# Tuning a minibinder against PhiA, edit by edit

A tryptophan in a loop of PhiA, a cell wall protein of the yeast Metschnikowia bicuspidata, offers its broad ring to a 76-residue helical minibinder. Nobody has measured binding here: every structure and outcome is computed.

The target, which may be one domain of the protein: MKLLAALPLILPAVNAVTLCKDFRLKVEAGIYDGAFVRKSPDNPYYVIDTSGSSGEIFELVENILVDSDQVSLIVGNSGEVRGALTDEVPIPGFFFFDNNYDLKLKSGDDFYVCDTDPARWDIFGLGVVNKNWCTKVELVKARLQLNCAPWD

The starting binder: SIRSIMMRLLELAKDNPEMMQALPELKFLIVKAERTGNYDLAEERVEQLIERFSGHPEVVELLEQVKRIVQEEKRQ

Here is the predicted structure of the unmutated complex.
């Protein structure tokens, strides 16, 4: 249910400031199609898992992606997508493109799903660095989440 | 076991970039098939890989073993 009548429709033309709540991220298309992004159980890295679970619940606030534990996501120095440590200050870098559907990075980097530990069959790492054991993926907002603009 | 065969494939693949990209995808499809009970995509993929790597008899032998296991699982 959205609040309609009291809000003026004044949109700055240039910046894609997005406020989205209660969405999941999933891979669209390809071999990994339909797999959801979640936090690894053992560490702050984000992964896709093979269980078919519904994944992590996120919100996007002023280009900062935040998980259900209120931990901000960052791209680490090695290209891994992970939760920020308590002494790290997240830099706004995430936004939705194409009718608030496709997740993108302001850096222009692509997302990759990587088999970072070949002996481990339950999870695949999420990052922004392409390696031979990685596949480029598109991450999309999952579930009916229509409120990805200040006015909706 | 299918996992031990896949680990042997990954050992063979470490110096071959084309295999290094292909085998993780097959690995994912096998686990998806185990979870859902539907092995059609895994079978289709392993058949494609056998054809694709036909010039590597040692790889094909292992992929044929994977294919047999996948086909046996489909019959159940």
């Amino acid at each position: 249910m959205k609040l309609l009548a009291a809000l003026p429709l004044i949109l700055p033309a240039v910046n894609a400031v997005t406020l989205c709540k209660d969405f999941r991220l999933k891979v669209e298309a390809g071999i990994y199609d339909g797999a959801f992004v979640r936090k690894s159980p053992d560490n702050p890295y984000y992964v896709i898992d093979t269980s078919g679970s519904s994944g992590e619940i996120f919100e996007l606030v002023e280009n900062i992606l935040v998980d259900s534990d209120q931990v901000s996501l960052i791209v680490g120095n090695s290209g891994e997508v992970r939760g920020a440590l308590t002494d790290e200050v997240p830099i706004p870098g995430f936004f939705f493109f194409d009718n608030n559907y496709d997740l993108k990075l302001k850096s222009g980097d692509d997302f990759y799903v990587c088999d970072t530990d070949p002996a481990r069959w339950d999870i695949f790492g999420l990052g922004v660095v392409n390696k031979n054991w990685c596949t480029k993926v598109e991450l999309v907002k999952a579930r009916l989440q229509l409120n990805c603009a200040p006015w909706d | 076991s299918i996992r031990s065969i896949m680990m042997r494939l990954l050992e063979l693949a470490k110096d071959n970039p084309e295999m290094m990209q292909a085998l993780p995808e097959l690995k994912f499809l096998i686990v998806k098939a185990e979870r859902t009970g539907n092995y059609d995509l895994a079978e289709e993929r392993v058949e494609q890989l056998i054809e694709r790597f036909s010039g590597h008899p040692e790889v094909v032998e292992l992929l044929e073993q994977v294919k047999r296991i996948v086909q046996e699982e489909k019959r159940q």

That tryptophan is Trp121, in a loop-rich site that also includes the target's Ile31, Tyr32, Thr50, Asp115, Asp122 and Trp133. The binder lays its second helix across this surface, with the first alongside. Each design is compared with its parent, the best design so far.

## 1. Ile30Val/Arg35Ala

According to the prediction, Ile30Val/Arg35Ala makes the binder far worse at holding the target. In the parent's second helix, Ile30 rests against target Trp121, while Arg35 hydrogen bonds to the backbone of target Thr50 and lies along Ser51 and Gly52. Valine shortens the first side chain, and alanine removes the second's reach and charge. The variant cannot be placed reliably on the target, and either edit could be responsible.

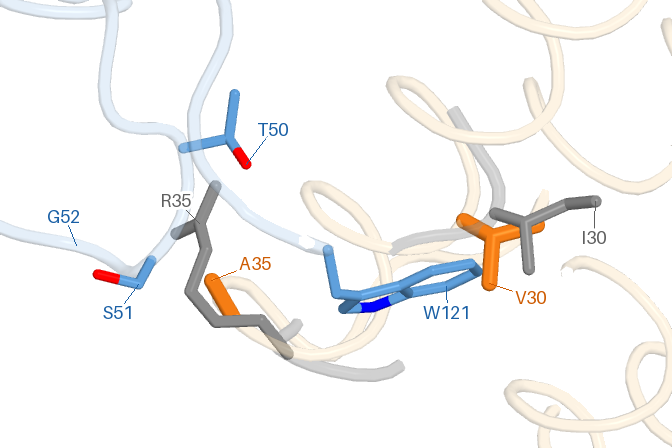
Ile30Val/Arg35Ala near target Thr50, Ser51 and Trp121, with old side chains in gray, new ones in orange and target residues in blue. These views use one predicted model apiece and draw its polar contacts as dashes; the text goes by what most predictions agree on, which may be fewer bonds.

## 2. Phe28Tyr/Val31Thr

Introduced into this binder, Phe28Tyr/Val31Thr is a major setback for predicted binding. Binder Phe28 nestles among target Ile31, Tyr32, Thr50 and Phe124, and binder Val31 meets target Thr50 and Trp121. Both edits bring a hydroxyl into largely nonpolar surroundings, where burying it without a partner would be costly. That explanation is an inference, since no dependable complex emerges.

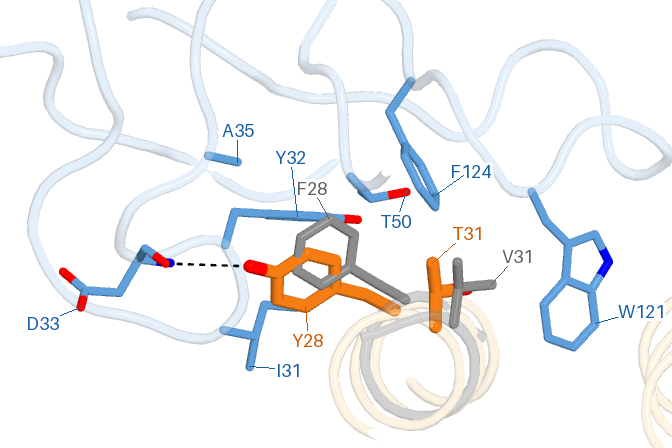
Phe28Tyr/Val31Thr with target Ile31, Tyr32, Thr50, Trp121 and Phe124.

## 3. Met20Tyr

The likely effect of Met20Tyr is that binding gets much weaker. The parent's flexible methionine, in the second helix, lies against target Asn132 and Trp133. With tyrosine, the binder's placement becomes uncertain, perhaps because a rigid ring cannot fit the same space.

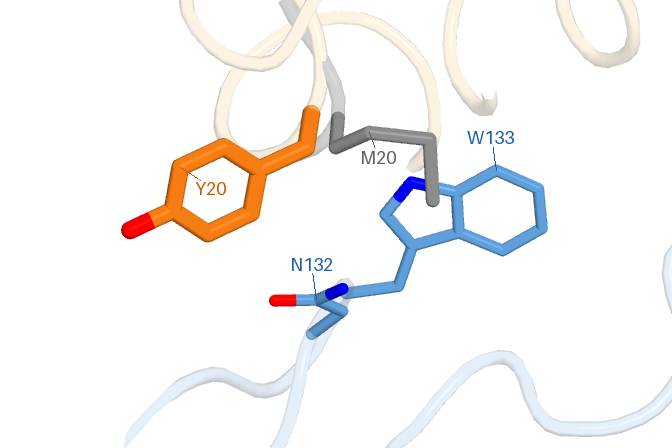
Met20Tyr beside target Asn132 and Trp133.

## 4. Glu25Trp/Phe28Gln

The predicted outcome of Glu25Trp/Phe28Gln for engagement of the target is a heavy loss. Binder Glu25 touches target Ile31 and hydrogen bonds to Thr135, a role that bulky tryptophan is poorly suited to inherit. Glutamine meanwhile puts a polar amide where Phe28 meets the target's hydrophobic patch. No trustworthy arrangement results, and the two effects cannot be separated.

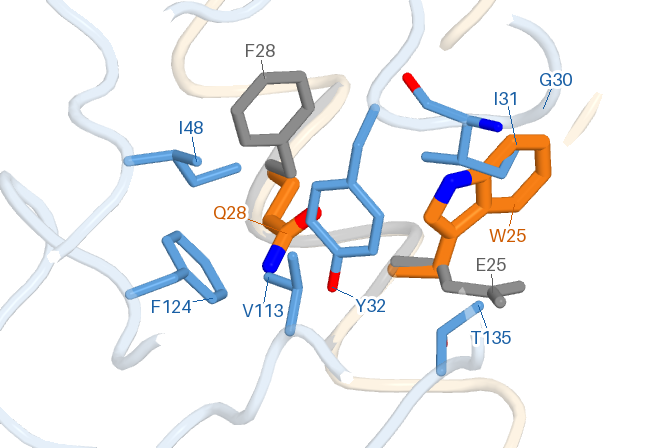
Glu25Trp/Phe28Gln laid onto the parent's pose, near target Ile31, Tyr32, Phe124 and Thr135.

## 5. Met20Phe

Computed for Met20Phe: much weaker binding to the target. The variant again has no reliable placement. Phenylalanine lacks tyrosine's hydroxyl yet fares similarly, which points to the ring as the difficulty beside target Asn132 and Trp133. The starting binder remains the parent.

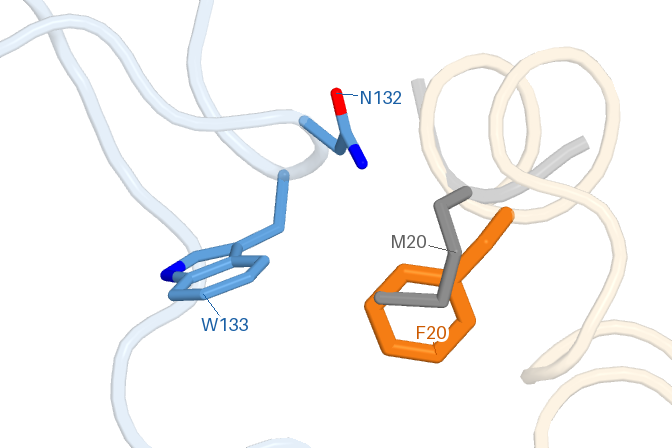
Met20Phe laid onto the parent's pose, beside target Asn132 and Trp133.

## 6. Leu10Arg

According to the prediction, Leu10Arg makes the binder better at holding the target. From the first helix, leucine only grazes target Pro118. Arginine reaches farther, forming a salt bridge with target Asp115 while lying against Pro118 and Trp133. It suits a spot where an acid sits beside nonpolar rings, because it has a hydrocarbon stem and a positive tip.

Elsewhere, binder Ala13 gains contact with target Trp133, although binder Gln21 loses a backbone hydrogen bond to target Asn132. This design becomes the parent.

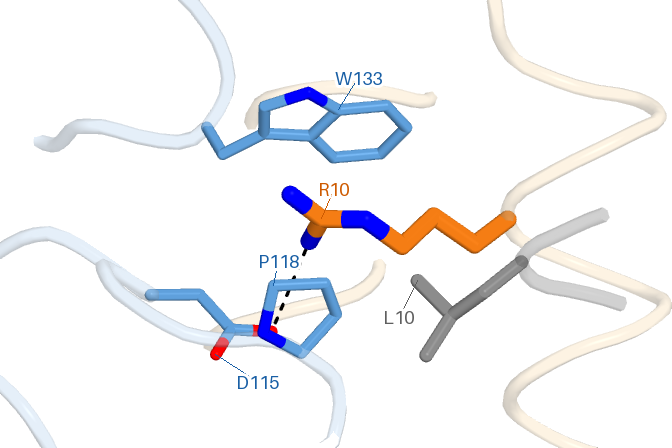
Leu10Arg with target Asp115, Pro118 and Trp133.

## 7. Arg10Met/Arg35Ser

Introduced into this binder, Arg10Met/Arg35Ser is a severe setback for predicted binding. In the current parent, Arg10 pairs with target Asp115 and Arg35 with target Asp122. Neither replacement can form a salt bridge, which plausibly explains why no convincing complex is found.

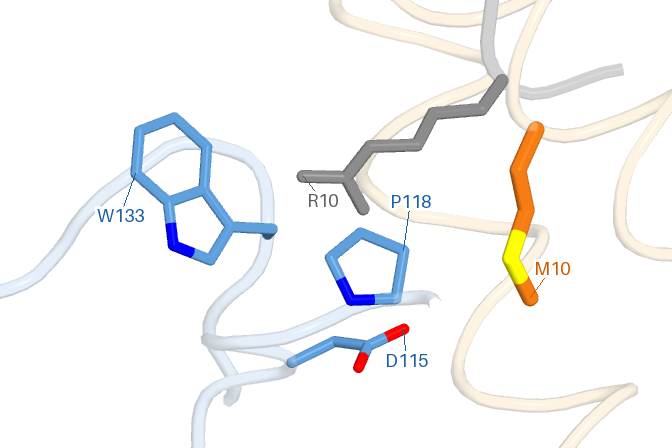
Arg10Met near target Asp115, Pro118 and Trp133.

## 8. Arg10Trp

The likely effect of Arg10Trp is that binding gets weaker. Tryptophan touches target Asp115 and Pro118, but gives up the salt bridge and the contact with Trp133. Bulk appears to be a poor substitute for charge here, and the parent keeps Arg10.

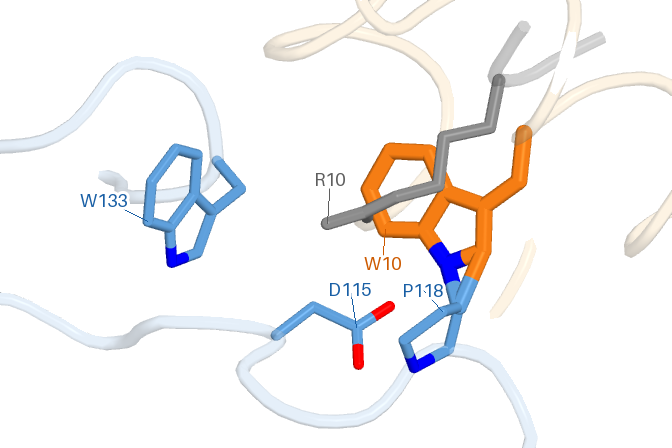
Arg10Trp with target Asp115, Pro118 and Trp133.

## 9. Pro17Gly/Arg35Lys

The predicted outcome of Pro17Gly/Arg35Lys for engagement of the target is an improvement. Lysine preserves the salt bridge to target Asp122 and the contact with Ser51, and it hydrogen bonds to Thr50, which this parent's arginine only leans on. Binder position 17, in the second helix, has no lasting target contact as proline or glycine, though it could affect the helix itself. Neither edit is tested alone, and both pass into the new parent.

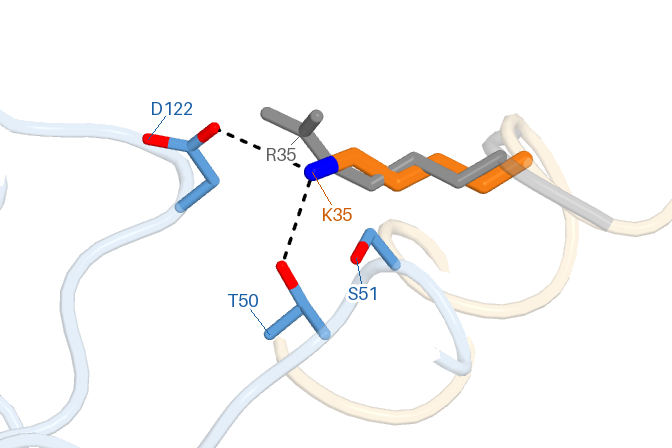
Arg35Lys with target Thr50, Ser51 and Asp122.

## 10. Gln21Asn

Computed for Gln21Asn: weaker binding to the target. Binder Gln21 only brushes target Cys134 and Thr135. The shorter asparagine does likewise and also skims Trp133. These faint contacts do not explain the loss, and glutamine stays.

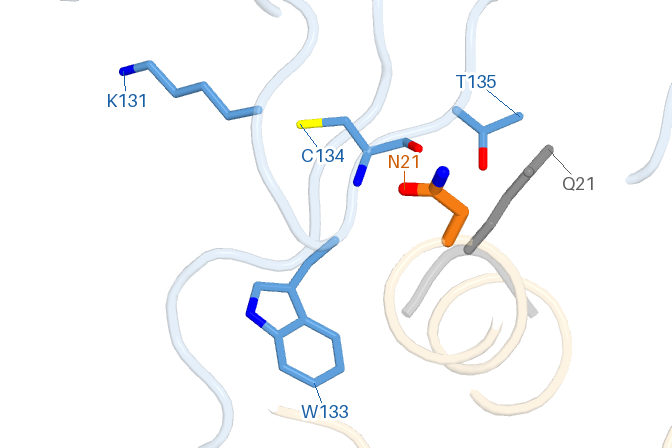
Gln21Asn near target Trp133, Cys134 and Thr135.

## 11. Arg10Phe/Met20Arg

According to the prediction, Arg10Phe/Met20Arg makes the binder far worse at holding the target. Phenylalanine retains the contacts with target Pro118 and Trp133 but cannot pair with Asp115. Arg20 keeps methionine's neighbors and adds a hydrogen bond to target Asn132, which is evidently not enough. The missing salt bridge is a reasonable suspect given design 8, although the long arginine may carry its own cost.

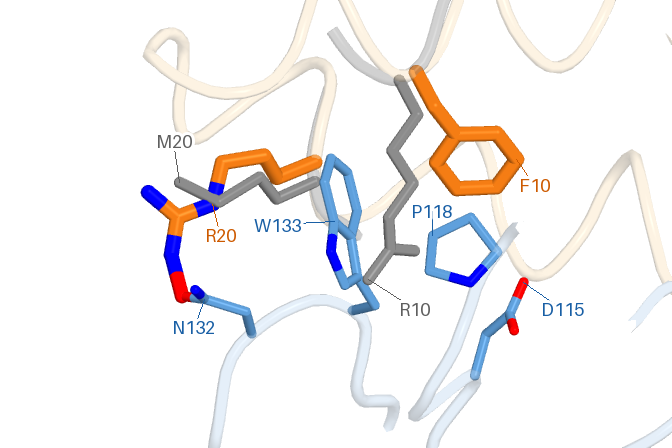
Arg10Phe/Met20Arg with target Asp115, Pro118, Asn132 and Trp133.

## 12. Lys32Arg

Introduced into this binder, Lys32Arg is an improvement for predicted binding. Lysine, in the second helix, hardly reaches target Thr50, whereas arginine settles against it. The charge is unchanged, so the longer, flatter side chain may simply fit better. Binder Lys27 loses a hydrogen bond to the backbone of target Arg120, and binder Phe28 loses touch with target Ile31, so the contacts explain the gain only partly. Arg32 is carried forward.

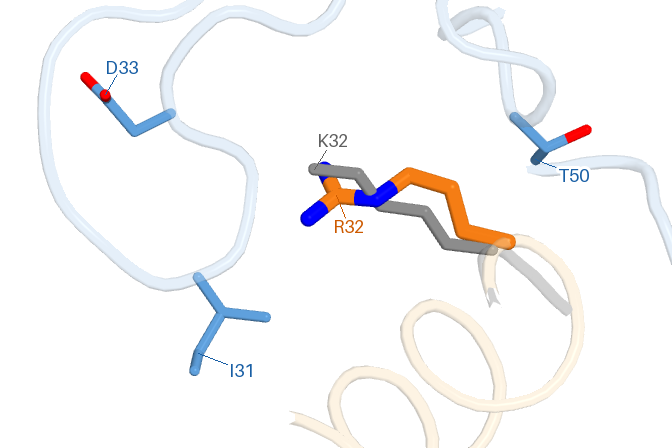
Lys32Arg near target Ile31, Asp33 and Thr50.

## 13. Lys14Glu

The likely effect of Lys14Glu is that binding gets weaker. Lys14, in the first helix, lightly touches target Trp133, while glutamate makes no persistent contact. Binder Glu34 also loses its contact with target Trp121. A negative charge may be unwelcome near this aromatic and acidic region, but the evidence is thin. The parent keeps lysine.

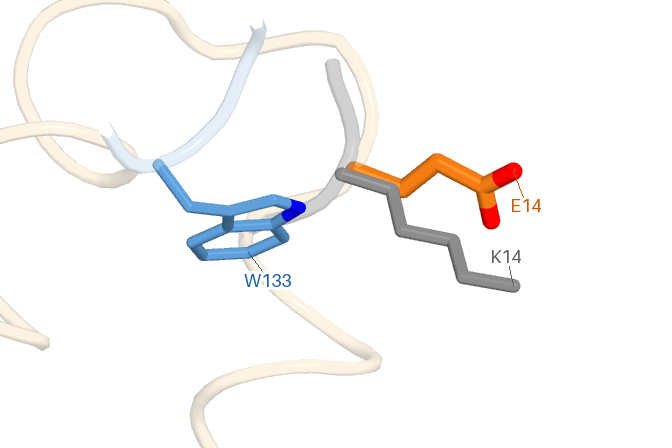
Lys14Glu near target Trp133.

## 14. Pro24Ser

The predicted outcome of Pro24Ser for engagement of the target is a loss. Binder Pro24 sits against target Asp115 and Trp133. Serine gains a hydrogen bond to Asp115, and binder Gln21 gains others to target Asn132 and Thr135, but both position 24 and binder Ala13 lose contact with Trp133. Covering that ring seems to be worth more than the added hydrogen bonds, and proline stays.

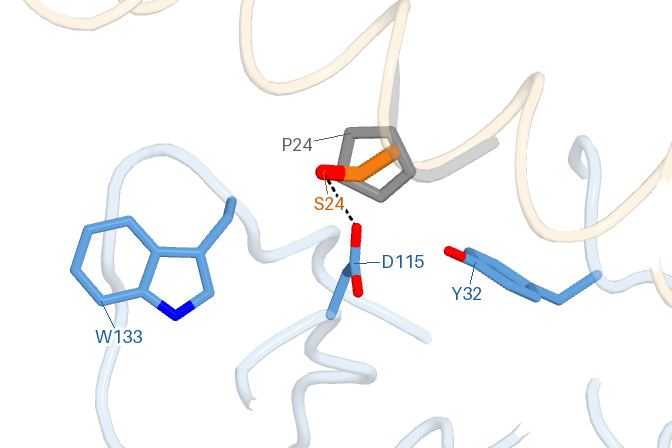
Pro24Ser with target Tyr32, Asp115 and Trp133.

## 15. Met20Ala/Arg45Tyr

Computed for Met20Ala/Arg45Tyr: tighter binding to the target. Alanine still touches target Asn132 and Trp133, and tyrosine, in the third helix, takes over arginine's contact with target Ile31. Binder Lys14 gains a hydrogen bond from its backbone to target Asn132 and binder Gln21 now rests on target Thr135, while binder Ile30 leaves target Trp121.

A small residue at position 20 may allow a closer approach, consistent with the poor showing of rings there. Tyrosine may also be a better partner for isoleucine. The pair shares the credit and joins the parent.

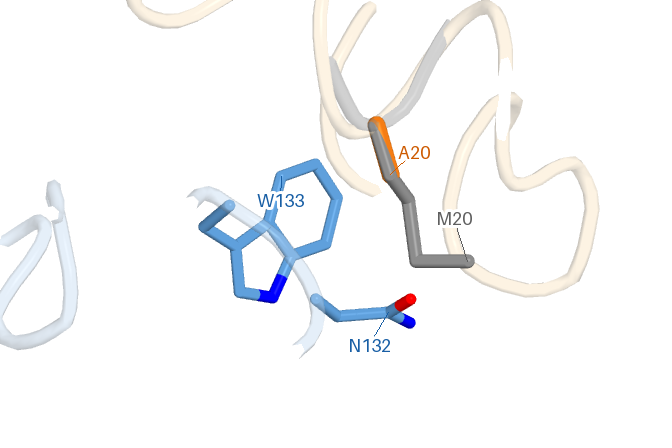
Met20Ala beside target Asn132 and Trp133.

## 16. Arg10Trp

According to the prediction, Arg10Trp makes this parent far worse at holding the target. Arg10 by now makes both a salt bridge to target Asp115 and a hydrogen bond to its backbone. Tryptophan touches Asp115, Pro118 and Trp133 but forms neither bond, and the new contacts of binder Lys14 and Gln21 disappear. The penalty is larger than in design 8, possibly because more now depends on the arginine.

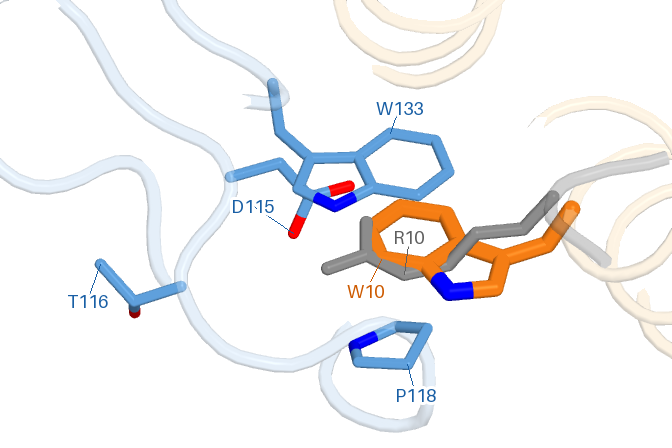
Arg10Trp with target Asp115, Thr116, Pro118 and Trp133.

## 17. Arg10Gln/Arg32Met

Introduced into this binder, Arg10Gln/Arg32Met is a major setback for predicted binding. Glutamine can donate hydrogen bonds, but it is shorter than arginine and offers target Asp115 no charge. Methionine replaces the arginine resting on target Thr50. The complex cannot be modelled with confidence, so neither edit's share is known.

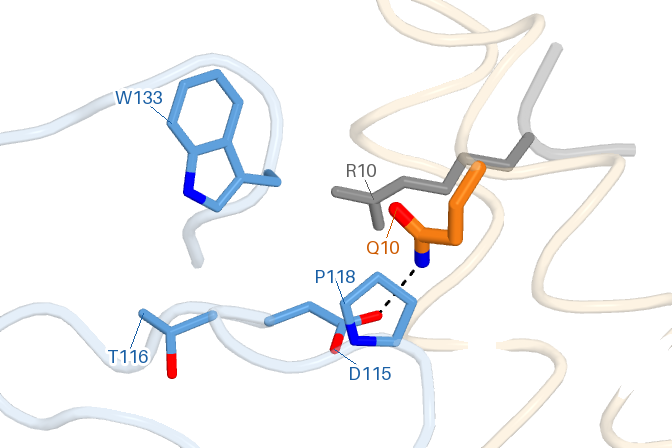
Arg10Gln near target Asp115, Pro118 and Trp133.

## 18. Lys35Met

The likely effect of Lys35Met is that binding gets much weaker. Methionine resembles lysine in shape but lacks the charged amine. It still touches target Ser51, while the salt bridge to Asp122 and the hydrogen bond to Thr50 vanish. Binder Glu34 also loses a hydrogen bond to target Trp121. This single edit suggests that the charged tip is what matters at position 35, and lysine stays.

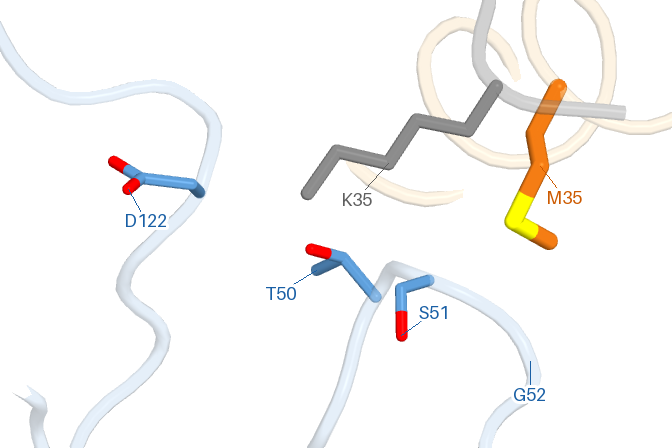
Lys35Met with target Thr50, Ser51 and Asp122.

## What PhiA wants from a binder

Design 15 is the best overall, with a confidently modelled interface and far better predicted binding than the start. It carries Leu10Arg/Pro17Gly/Met20Ala/Lys32Arg/Arg35Lys/Arg45Tyr.

Its sequence: SIRSIMMRLRELAKDNGEMAQALPELKFLIVRAEKTGNYDLAEEYVEQLIERFSGHPEVVELLEQVKRIVQEEKRQ

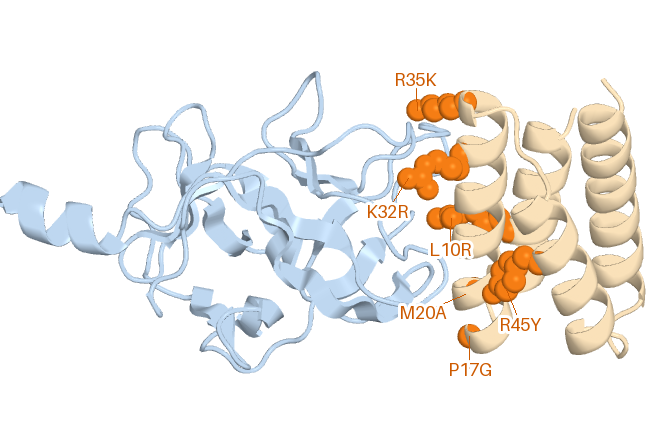
The final complex, with the target in pale blue, the binder in pale orange and side chains that differ from the start as orange spheres.

The predictions most clearly favor positive charges facing the target's aspartates: arginine at binder position 10 for Asp115, and lysine at 35 for Asp122 and Thr50. Binder Lys27 also pairs with Asp115, though it is never edited.

Around these charges, the predictions favor close, mostly nonpolar contact. Binder Pro24 and a small residue at 20 lie against target Trp133, and binder Arg32 against target Thr50. Binder Phe28 meets target Tyr32 and Phe124, binder Val31 meets target Trp121, and binder Tyr45 meets target Ile31. Support for Ala20, Phe28, Val31 and Tyr45 comes from paired edits, so it is less certain.

The choices to avoid, by these predictions, are uncharged residues at binder positions 10 and 35, aromatic rings at 20, glutamate at 14, asparagine at 21, serine at 24 and, more tentatively, polar groups at 28 and 31.